Mutations in a nanobody modelled against an Apibacter YegP family protein

A valine offering its backbone for hydrogen bonding marked the site on the target, a YegP family protein from Apibacter. It lay in a short strand near the C-terminus, among hydrophobic and acidic neighbors. All structures, and every verdict on whether binding rose, fell or held, were computed rather than measured.

Target sequence: MKHSNNIEKFYFEIYKDEDDVSSSNDRFYFKLKDEDGNSYIRSRPHIHKTNCLKELKSVLRNSKNRERFIIEQPFDNTWRVYLKAGNGEKIANSPCFGTEKDAKNFIKDLKSLSLETLVIDKTE

Starting nanobody sequence: QVQLQESGGGLVQAGGSLRLSCAASGRTDDIKYMGWFRQAPGTEREFVAAISWRGGSTYYADSVKGRFTISIDKAKNTVYLQMNSLKPEDTAVYYCAAFDSHIISPSHGYWGQGTQVTVSS

Backbone model:
Amino acid sequence: MKHSNNIEKFYFEIYKDEDDVSSSNDRFYFKLKDEDGNSYIRSRPHIHKTNCLKELKSVLRNSKNRERFIIEQPFDNTWRVYLKAGNGEKIANSPCFGTEKDAKNFIKDLKSLSLETLVIDKTE
Amino acid sequence: QVQLQESGGGLVQAGGSLRLSCAASGRTDDIKYMGWFRQAPGTEREFVAAISWRGGSTYYADSVKGRFTISIDKAKNTVYLQMNSLKPEDTAVYYCAAFDSHIISPSHGYWGQGTQVTVSS
């Protein structure tokens, strides 16, 4: 019996900030989601969608290089994965994991990311 | 270059089922994703479901997960949307779309003319 609902299957969503209470500052974001709807990476806010897409492409490009992943333990029983660009800047953060094993599994799951990873643009 | 023809829309009672079909023709070799979007009057066109042409991976909007199933018949260049447990809020024009890119959105791609789905309470 084959499992078609692989939790390792990631995709991106591009979205606008829906909480437009005071200044009508529409900002563009991307987030990485699995098929269950869990979010793993949220971008910085971008005024322009083109810059949001450039950062997304940078994540895809750098995720191909295993040396760009850093596992850190910021607190006891807390583990986080960072992705760095070639200049050493952190360009993406994972949520916190309870074990180093879960952090390593997250990096392994990111192997599925590529330039062909689905991007759903919800800003139109 | 790519032509899409939807069929299978209609009127159905809440709780019922419909199956939409979309036949693709023309230059289909470059298609990466096919999918369905829908648009109710006075709203923006919204994503419903997509399927990867080569890998068969499926993606669903949260509002339709567990109720809708997208599938593909590569031999017929046809994508299907099986819609079960239909609700009045599923009422919309459903558009088939094909994308030669990993980015799918209402602003690009190849589109059919749409098929009306009406779910009465």
């Amino acid at each position: 019996m084959k499992h078609s609902n692989n939790i390792e299957k990631f995709y991106f969503e591009i979205y606008k900030d829906e909480d437009d209470v005071s200044s009508s500052n529409d900002r563009f974001y991307f987030k990485l989601k699995d098929e269950d709807g869990n979010s793993y990476i949220r971008s910085r806010p971008h005024i322009h969608k083109t810059n949001c897409l450039k950062e997304l492409k940078s994540v895809l490009r750098n995720s191909k290089n295993r040396e760009r992943f850093i596992i850190e333990q910021p607190f006891d029983n807390t583990w986080r994965v960072y992705l760095k660009a070639g200049n050493g800047e952190k360009i993406a953060n994972s949520p916190c994991f309870g074990t180093e094993k879960d952090a390593k599994n997250f990096i392994k799951d990111l192997k599925s990311l590529s330039l062909e990873t689905l991007v759903i643009d919800k800003t139109e | 270059q790519v032509q899409l023809q939807e069929s299978g829309g209609g009127l159905v009672q809440a709780g019922g089922s419909l199956r939409l079909s979309c036949a693709a023709s023309g230059r289909t070799d470059d298609i990466k994703y096919m999918g369905w979007f829908r648009q109710a009057p006075g709203t923006e066109r919204e994503f419903v479901a997509a399927i990867s042409w080569r890998g068969g991976s499926t993606y669903y909007a949260d509002s339709v997960k567990g109720r809708f199933t997208i599938s593909i018949d590569k031999a017929k260049n046809t994508v299907y949307l099986q819609m079960n447990s239909l609700k009045p809020e599923d009422t919309a024009v459903y558009y088939c779309a094909a994308f030669d890119s990993h980015i799918i959105s209402p602003s690009h791609g190849y589109w059919g003319q749409g098929t009306q789905v009406t779910v009465s309470s």

Numbering was sequential along each chain, not by an antibody scheme. In the starting model, binder H102 and I104 of CDR3 paired backbone to backbone with that valine, V119, and I104 also with target D121. Binder Y33 and Y59 rested on target L118, and K32 formed a salt bridge with target E116. From the framework, F47 met target I120, and K65 bonded to the backbone of target E35. Each variant was compared with the parent, the best design up to that point.

With Y33→H in CDR1, T58→W in CDR2 and I103→Q in CDR3, predicted binding held steady. H33 still lay on target L118, and Q103 on target V119. Where threonine had made no stable contact, W58 reached target S4, N5 and N6, and binder G56 gained a backbone bond to target I7. The wider footprint brought no net benefit, and the parent was kept.

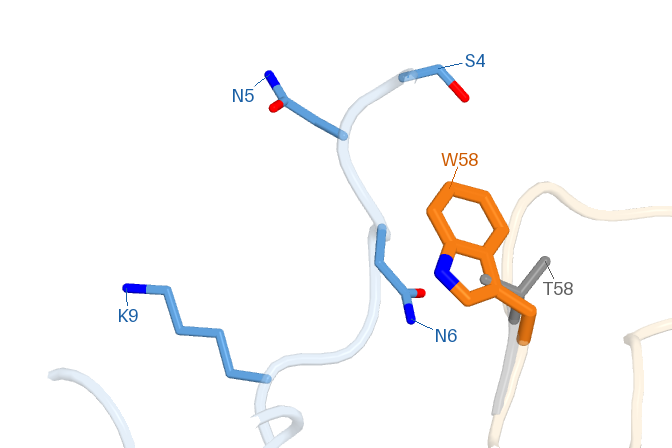
T58→W near target S4, N5, N6 and K9, with the old side chain gray, the new one orange and target residues blue. In every panel, a dashed line is a polar contact in that particular model; some don't hold up in repeat predictions, and the text doesn't count them.

Our calculations indicated that K32→S in CDR1, Y59→D in CDR2 and S107→K in CDR3 together strongly disfavored complex formation. No reliable pose emerged. The mutations removed the lysine paired with target E116, put a charge where tyrosine had covered target Y11 and L118, and lengthened a residue beside target E124. Their separate effects could not be distinguished.

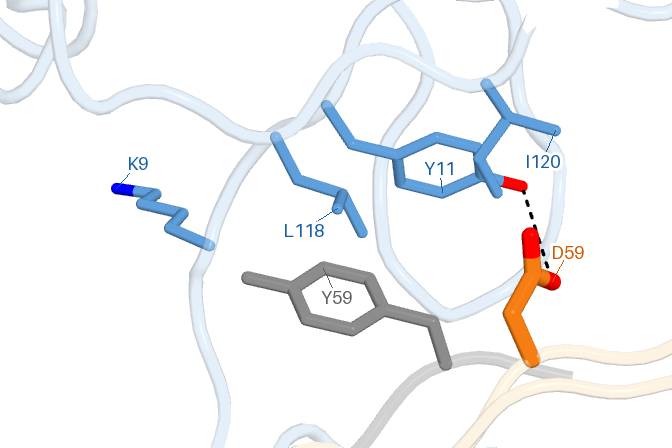
Y59→D with target K9, Y11, L118 and I120.

As far as binding the target went, S57→D in CDR2 was predicted to be beneficial. Serine had only grazed target K9, whereas aspartate settled against it. Opposite charges plausibly helped, although no salt bridge was seen. This variant became the parent.

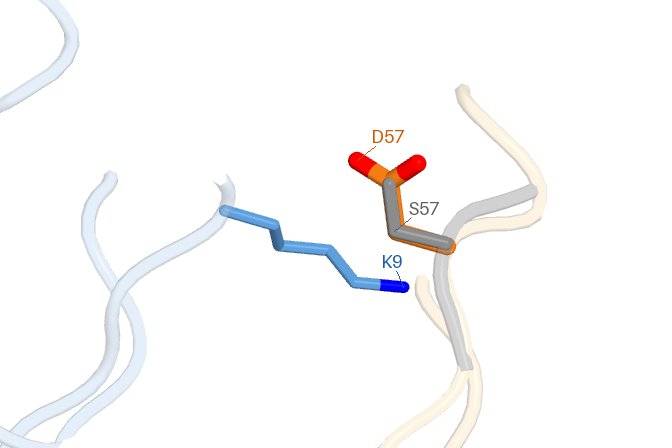
S57→D beside target K9.

Against the target, P106→T in CDR3 made for an essentially unchanged binder in the model. Proline had rested on target E124, and threonine only brushed it, suggesting that this contact contributed little. Proline was retained.

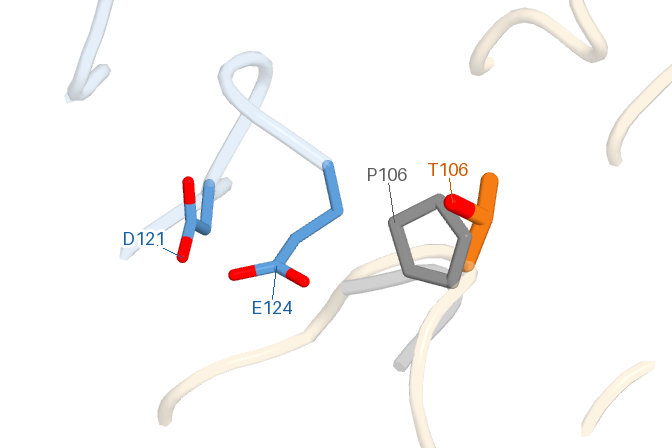
P106→T with target D121 and E124.

Under S52→R in CDR2, the computed affinity scarcely moved. Serine had lacked a lasting contact, while arginine reached the backbone of target E116 with a hydrogen bond. That bond perhaps only repaid the cost of ordering a long side chain, and the parent stayed the same.

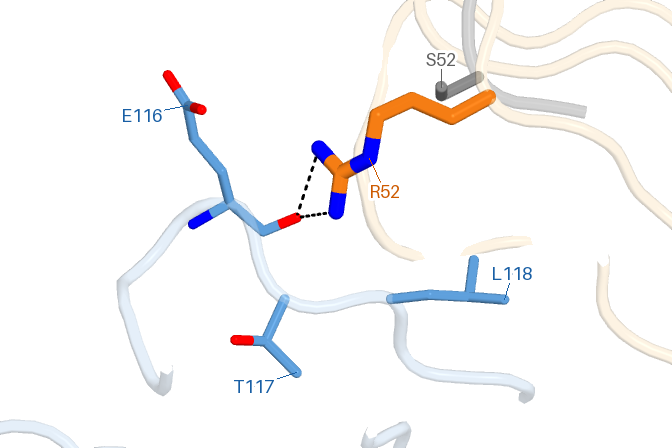
S52→R near target E116, T117 and L118.

With S105→Y in CDR3, predicted binding weakened sharply. Serine had sat against target D121 and hydrogen-bonded to target E124, but the tyrosine variant could not be placed with confidence. A large ring probably did not fit so close to the paired backbones.

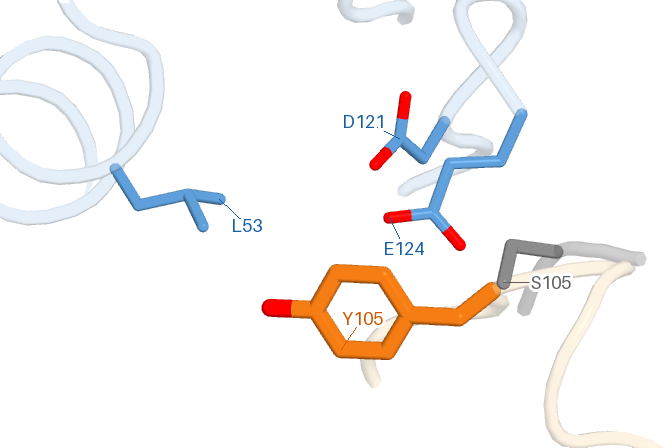
S105→Y with target L53, D121 and E124.

The calculations indicated that Y59→S in CDR2, combined with I103→L and I104→D in CDR3, greatly disfavored the complex. No dependable pose was found. In the parent, Y59 had contacted target K9, Y11 and L118, I103 had met target V119, and I104 had covered target L118 and I120. A carboxylate facing that hydrophobic pair was a likely liability, but no mutation could be blamed individually.

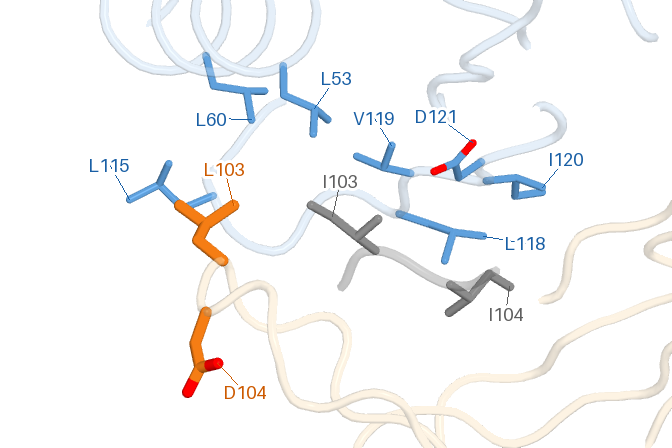
I103→L and I104→D, with the variant laid onto the earlier design's pose, among target L53, L115, L118, V119, I120 and D121.

For binding the target, S52→R in CDR2 together with H102→Y and S105→G in CDR3 was computed to be beneficial. R52 now formed a salt bridge with target E116. Y102 kept the histidine's contact with E116 and its backbone bond to target V119, but left target T117. G105 lost the serine's bond to target E124 and only skimmed target D121, while binder H108 came to rest on D121 and hydrogen-bonded to it. Glycine may have made room for this arrangement. Since S52→R alone had been neutral, the gain was assigned to the set, which was carried forward as the new parent.

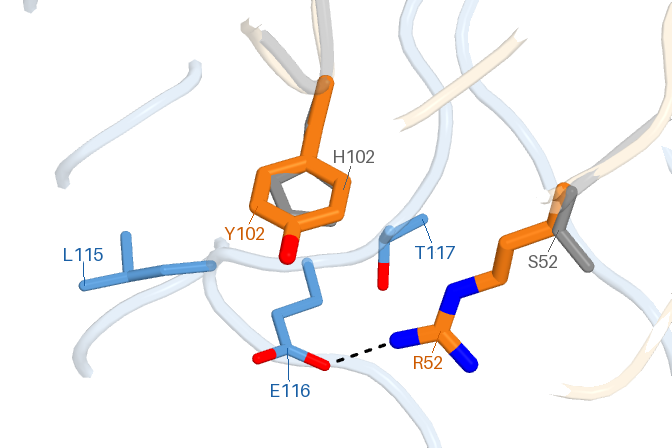
H102→Y and S52→R around target L115, E116 and T117.

Y102→F in CDR3 made for a binder of about the same predicted strength. Phenylalanine preserved both the contact with target E116 and the backbone bond to target V119, so the hydroxyl appeared dispensable. The parent kept its tyrosine.

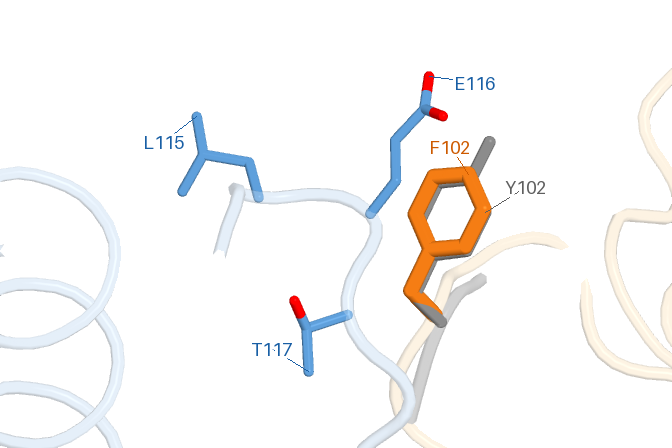
Y102→F with target L115, E116 and T117.

Under the reversion Y102→H, the modelled affinity did not shift appreciably. Histidine held the same contacts and added a bond to the backbone of target E116, while binder P106 regained its contact with target E124. The tyrosine was thus unlikely to explain the earlier gain by itself, though it remained in the parent.

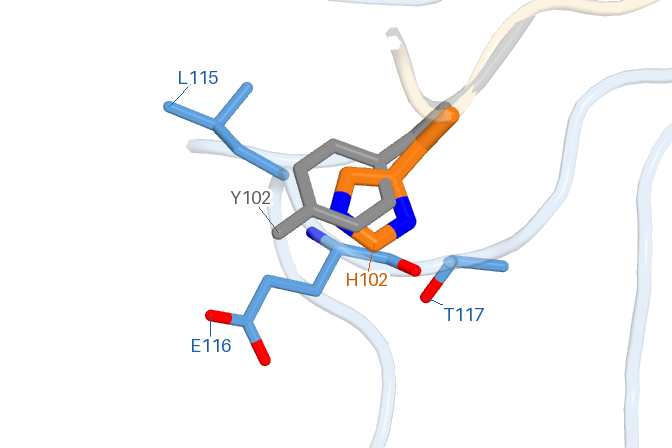
Y102→H with target L115, E116 and T117.

With I104→L in CDR3, binding was predicted to weaken. Leucine still covered target L118 and I120 and kept the backbone bonds to target V119 and D121, but binder H108 no longer rested on D121. Isoleucine, whose β-branching favors an extended backbone, may have fitted the strand more exactly.

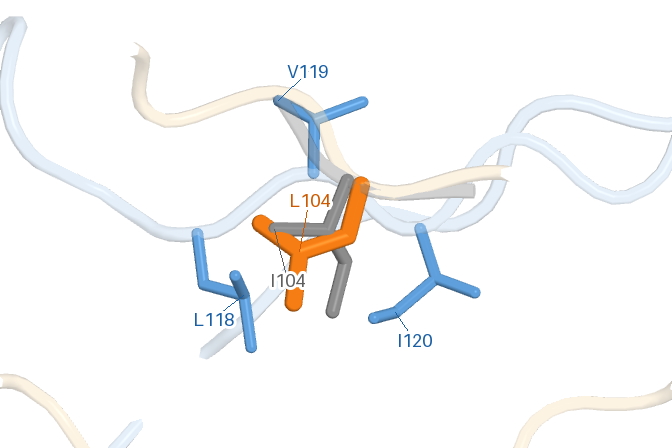
I104→L against target L118, V119 and I120.

Our calculations found Y33→N in CDR1 neutral toward complex formation. Asparagine hardly reached target L118, on which tyrosine had lain, and binder R52 exchanged its salt bridge with target E116 for a bond to that residue's backbone. Neither original contact seemed essential, and the parent was unchanged.

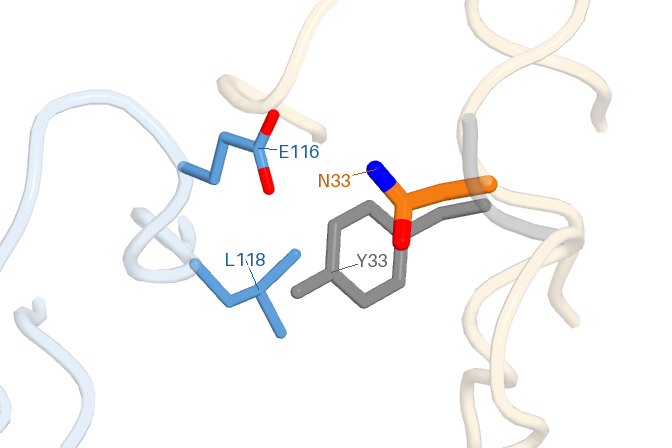
Y33→N near target E116 and L118.

As for binding the target, Y102→L in CDR3 was predicted to be detrimental. Leucine retained the contacts with target E116 and V119, and binder D57 even gained a salt bridge to target K9, so the contacts did not account for the loss. Since tyrosine, phenylalanine and histidine had performed alike, a flat ring seemed to be preferred here.

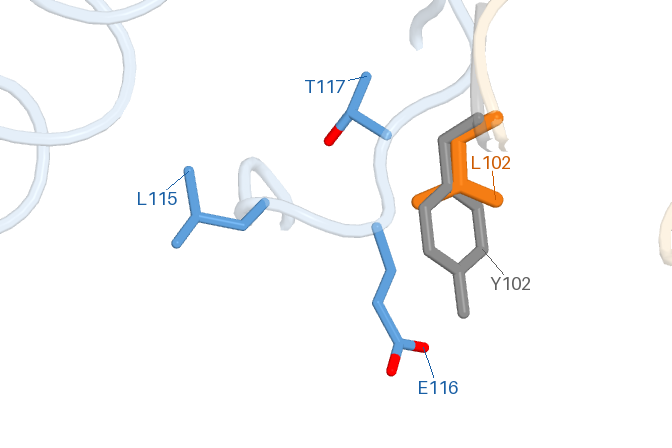
Y102→L with target L115, E116 and T117.

Against the target, I104→T in CDR3 made for a far worse binder in the model. The pose shifted, with threonine leaving target L118 and I120 for D121 and E124, and the backbone pairing with target V119 at this position was lost. New bonds from binder Y33 to the backbone of target E116 and L118 did not compensate. Threonine is also β-branched, so the position apparently required hydrophobic bulk as well as shape.

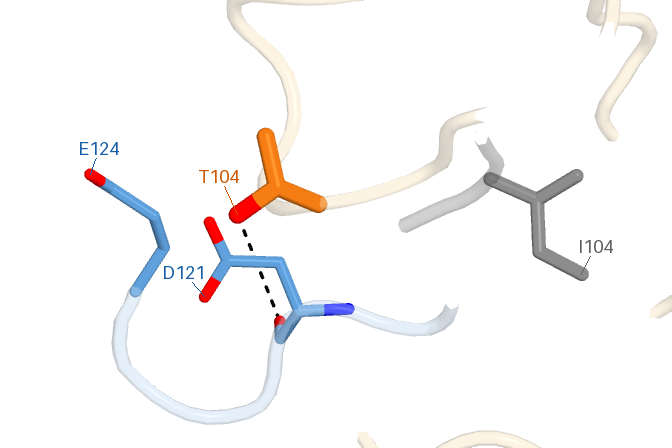
I104→T with target D121 and E124, the old binder laid onto the new pose.

Under I103→K in CDR3, the predicted affinity moved steeply downward. Lysine still touched target V119, leaving the contacts uninformative. Glutamine had been tolerated here in a combined variant, which suggested that the positive charge, more than polarity itself, was costly beside the valine.

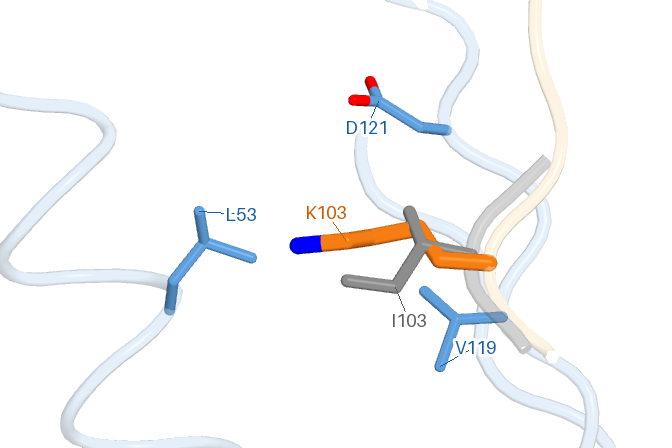
I103→K with target L53, V119 and D121.

With the reversion D57→S in CDR2, computed binding held steady. The contact with target K9 disappeared, so the aspartate that had helped earlier seemed to matter less once CDR2 and CDR3 carried further mutations. D57 nevertheless stayed in the parent.

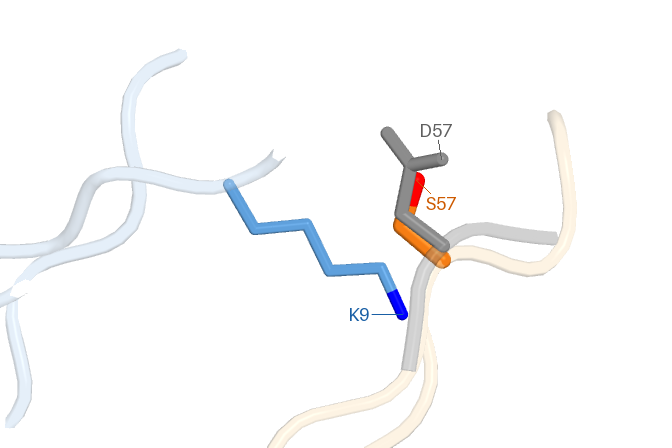
D57→S beside target K9.

The calculations showed that P106→M in CDR3 strongly disfavored complex formation. Proline had lightly touched target D121, T123 and E124, whereas methionine lay against E124 and bonded to it through its own backbone. These added contacts did not explain the loss. Threonine had been accepted in an earlier parent, so the long side chain, rather than the absence of proline, may have disturbed the loop.

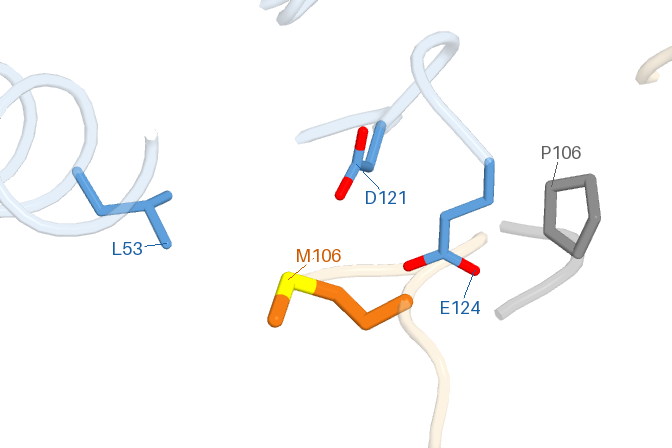
P106→M with target L53, D121 and E124, the old binder laid onto the new pose.

Where binding the target was concerned, Y59→M in CDR2 was predicted to be beneficial. Methionine contacted the same target residues as tyrosine, Y11 and L118. Its flexible, nonpolar chain may have conformed to them better than a rigid ring, and the mutation was carried forward.

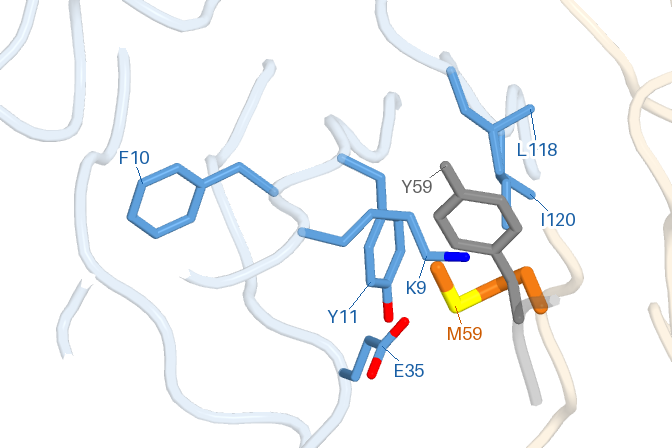
Y59→M among target K9, F10, Y11, E35, L118 and I120.

This last variant was the best overall, carrying S52→R, S57→D, Y59→M, H102→Y and S105→G. It was predicted to bind far better than the starting nanobody, with a confidently modelled interface that also included a hydrogen bond from binder S107 to target K49.

Final nanobody sequence: QVQLQESGGGLVQAGGSLRLSCAASGRTDDIKYMGWFRQAPGTEREFVAAIRWRGGDTMYADSVKGRFTISIDKAKNTVYLQMNSLKPEDTAVYYCAAFDSYIIGPSHGYWGQGTQVTVSS

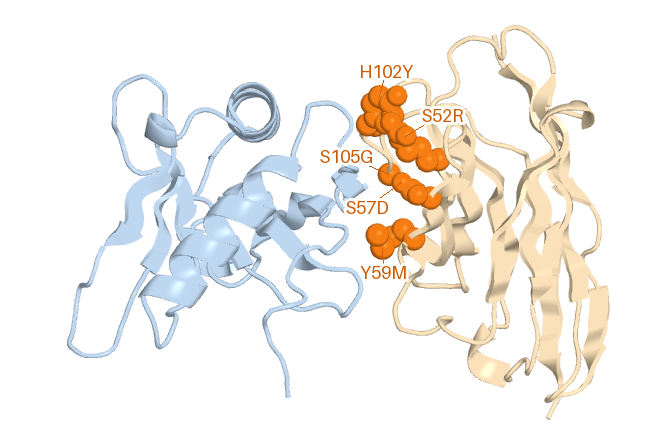
The whole final complex, with the target pale blue, the binder pale orange and side chains differing from the start as orange spheres.

Overall, the predictions favored a CDR3 paired backbone to backbone with target V119 and D121. They preferred an aromatic ring at binder position 102, an uncharged residue such as isoleucine at 103, isoleucine at 104 over target L118 and I120, a small residue at 105 and a compact one at 106. Methionine at binder position 59 best suited target Y11 and L118. Around this core, binder R52 and D57 complemented target E116 and K9, and H108 engaged target D121, although the benefit of the charged pair depended on context and position 33 was permissive. The predictions argued against leucine at 102, lysine at 103, leucine and especially threonine at 104, tyrosine at 105 and methionine at 106. Additional peripheral contacts did not reliably improve modelled binding, and the fit along the target's strand appeared to matter most.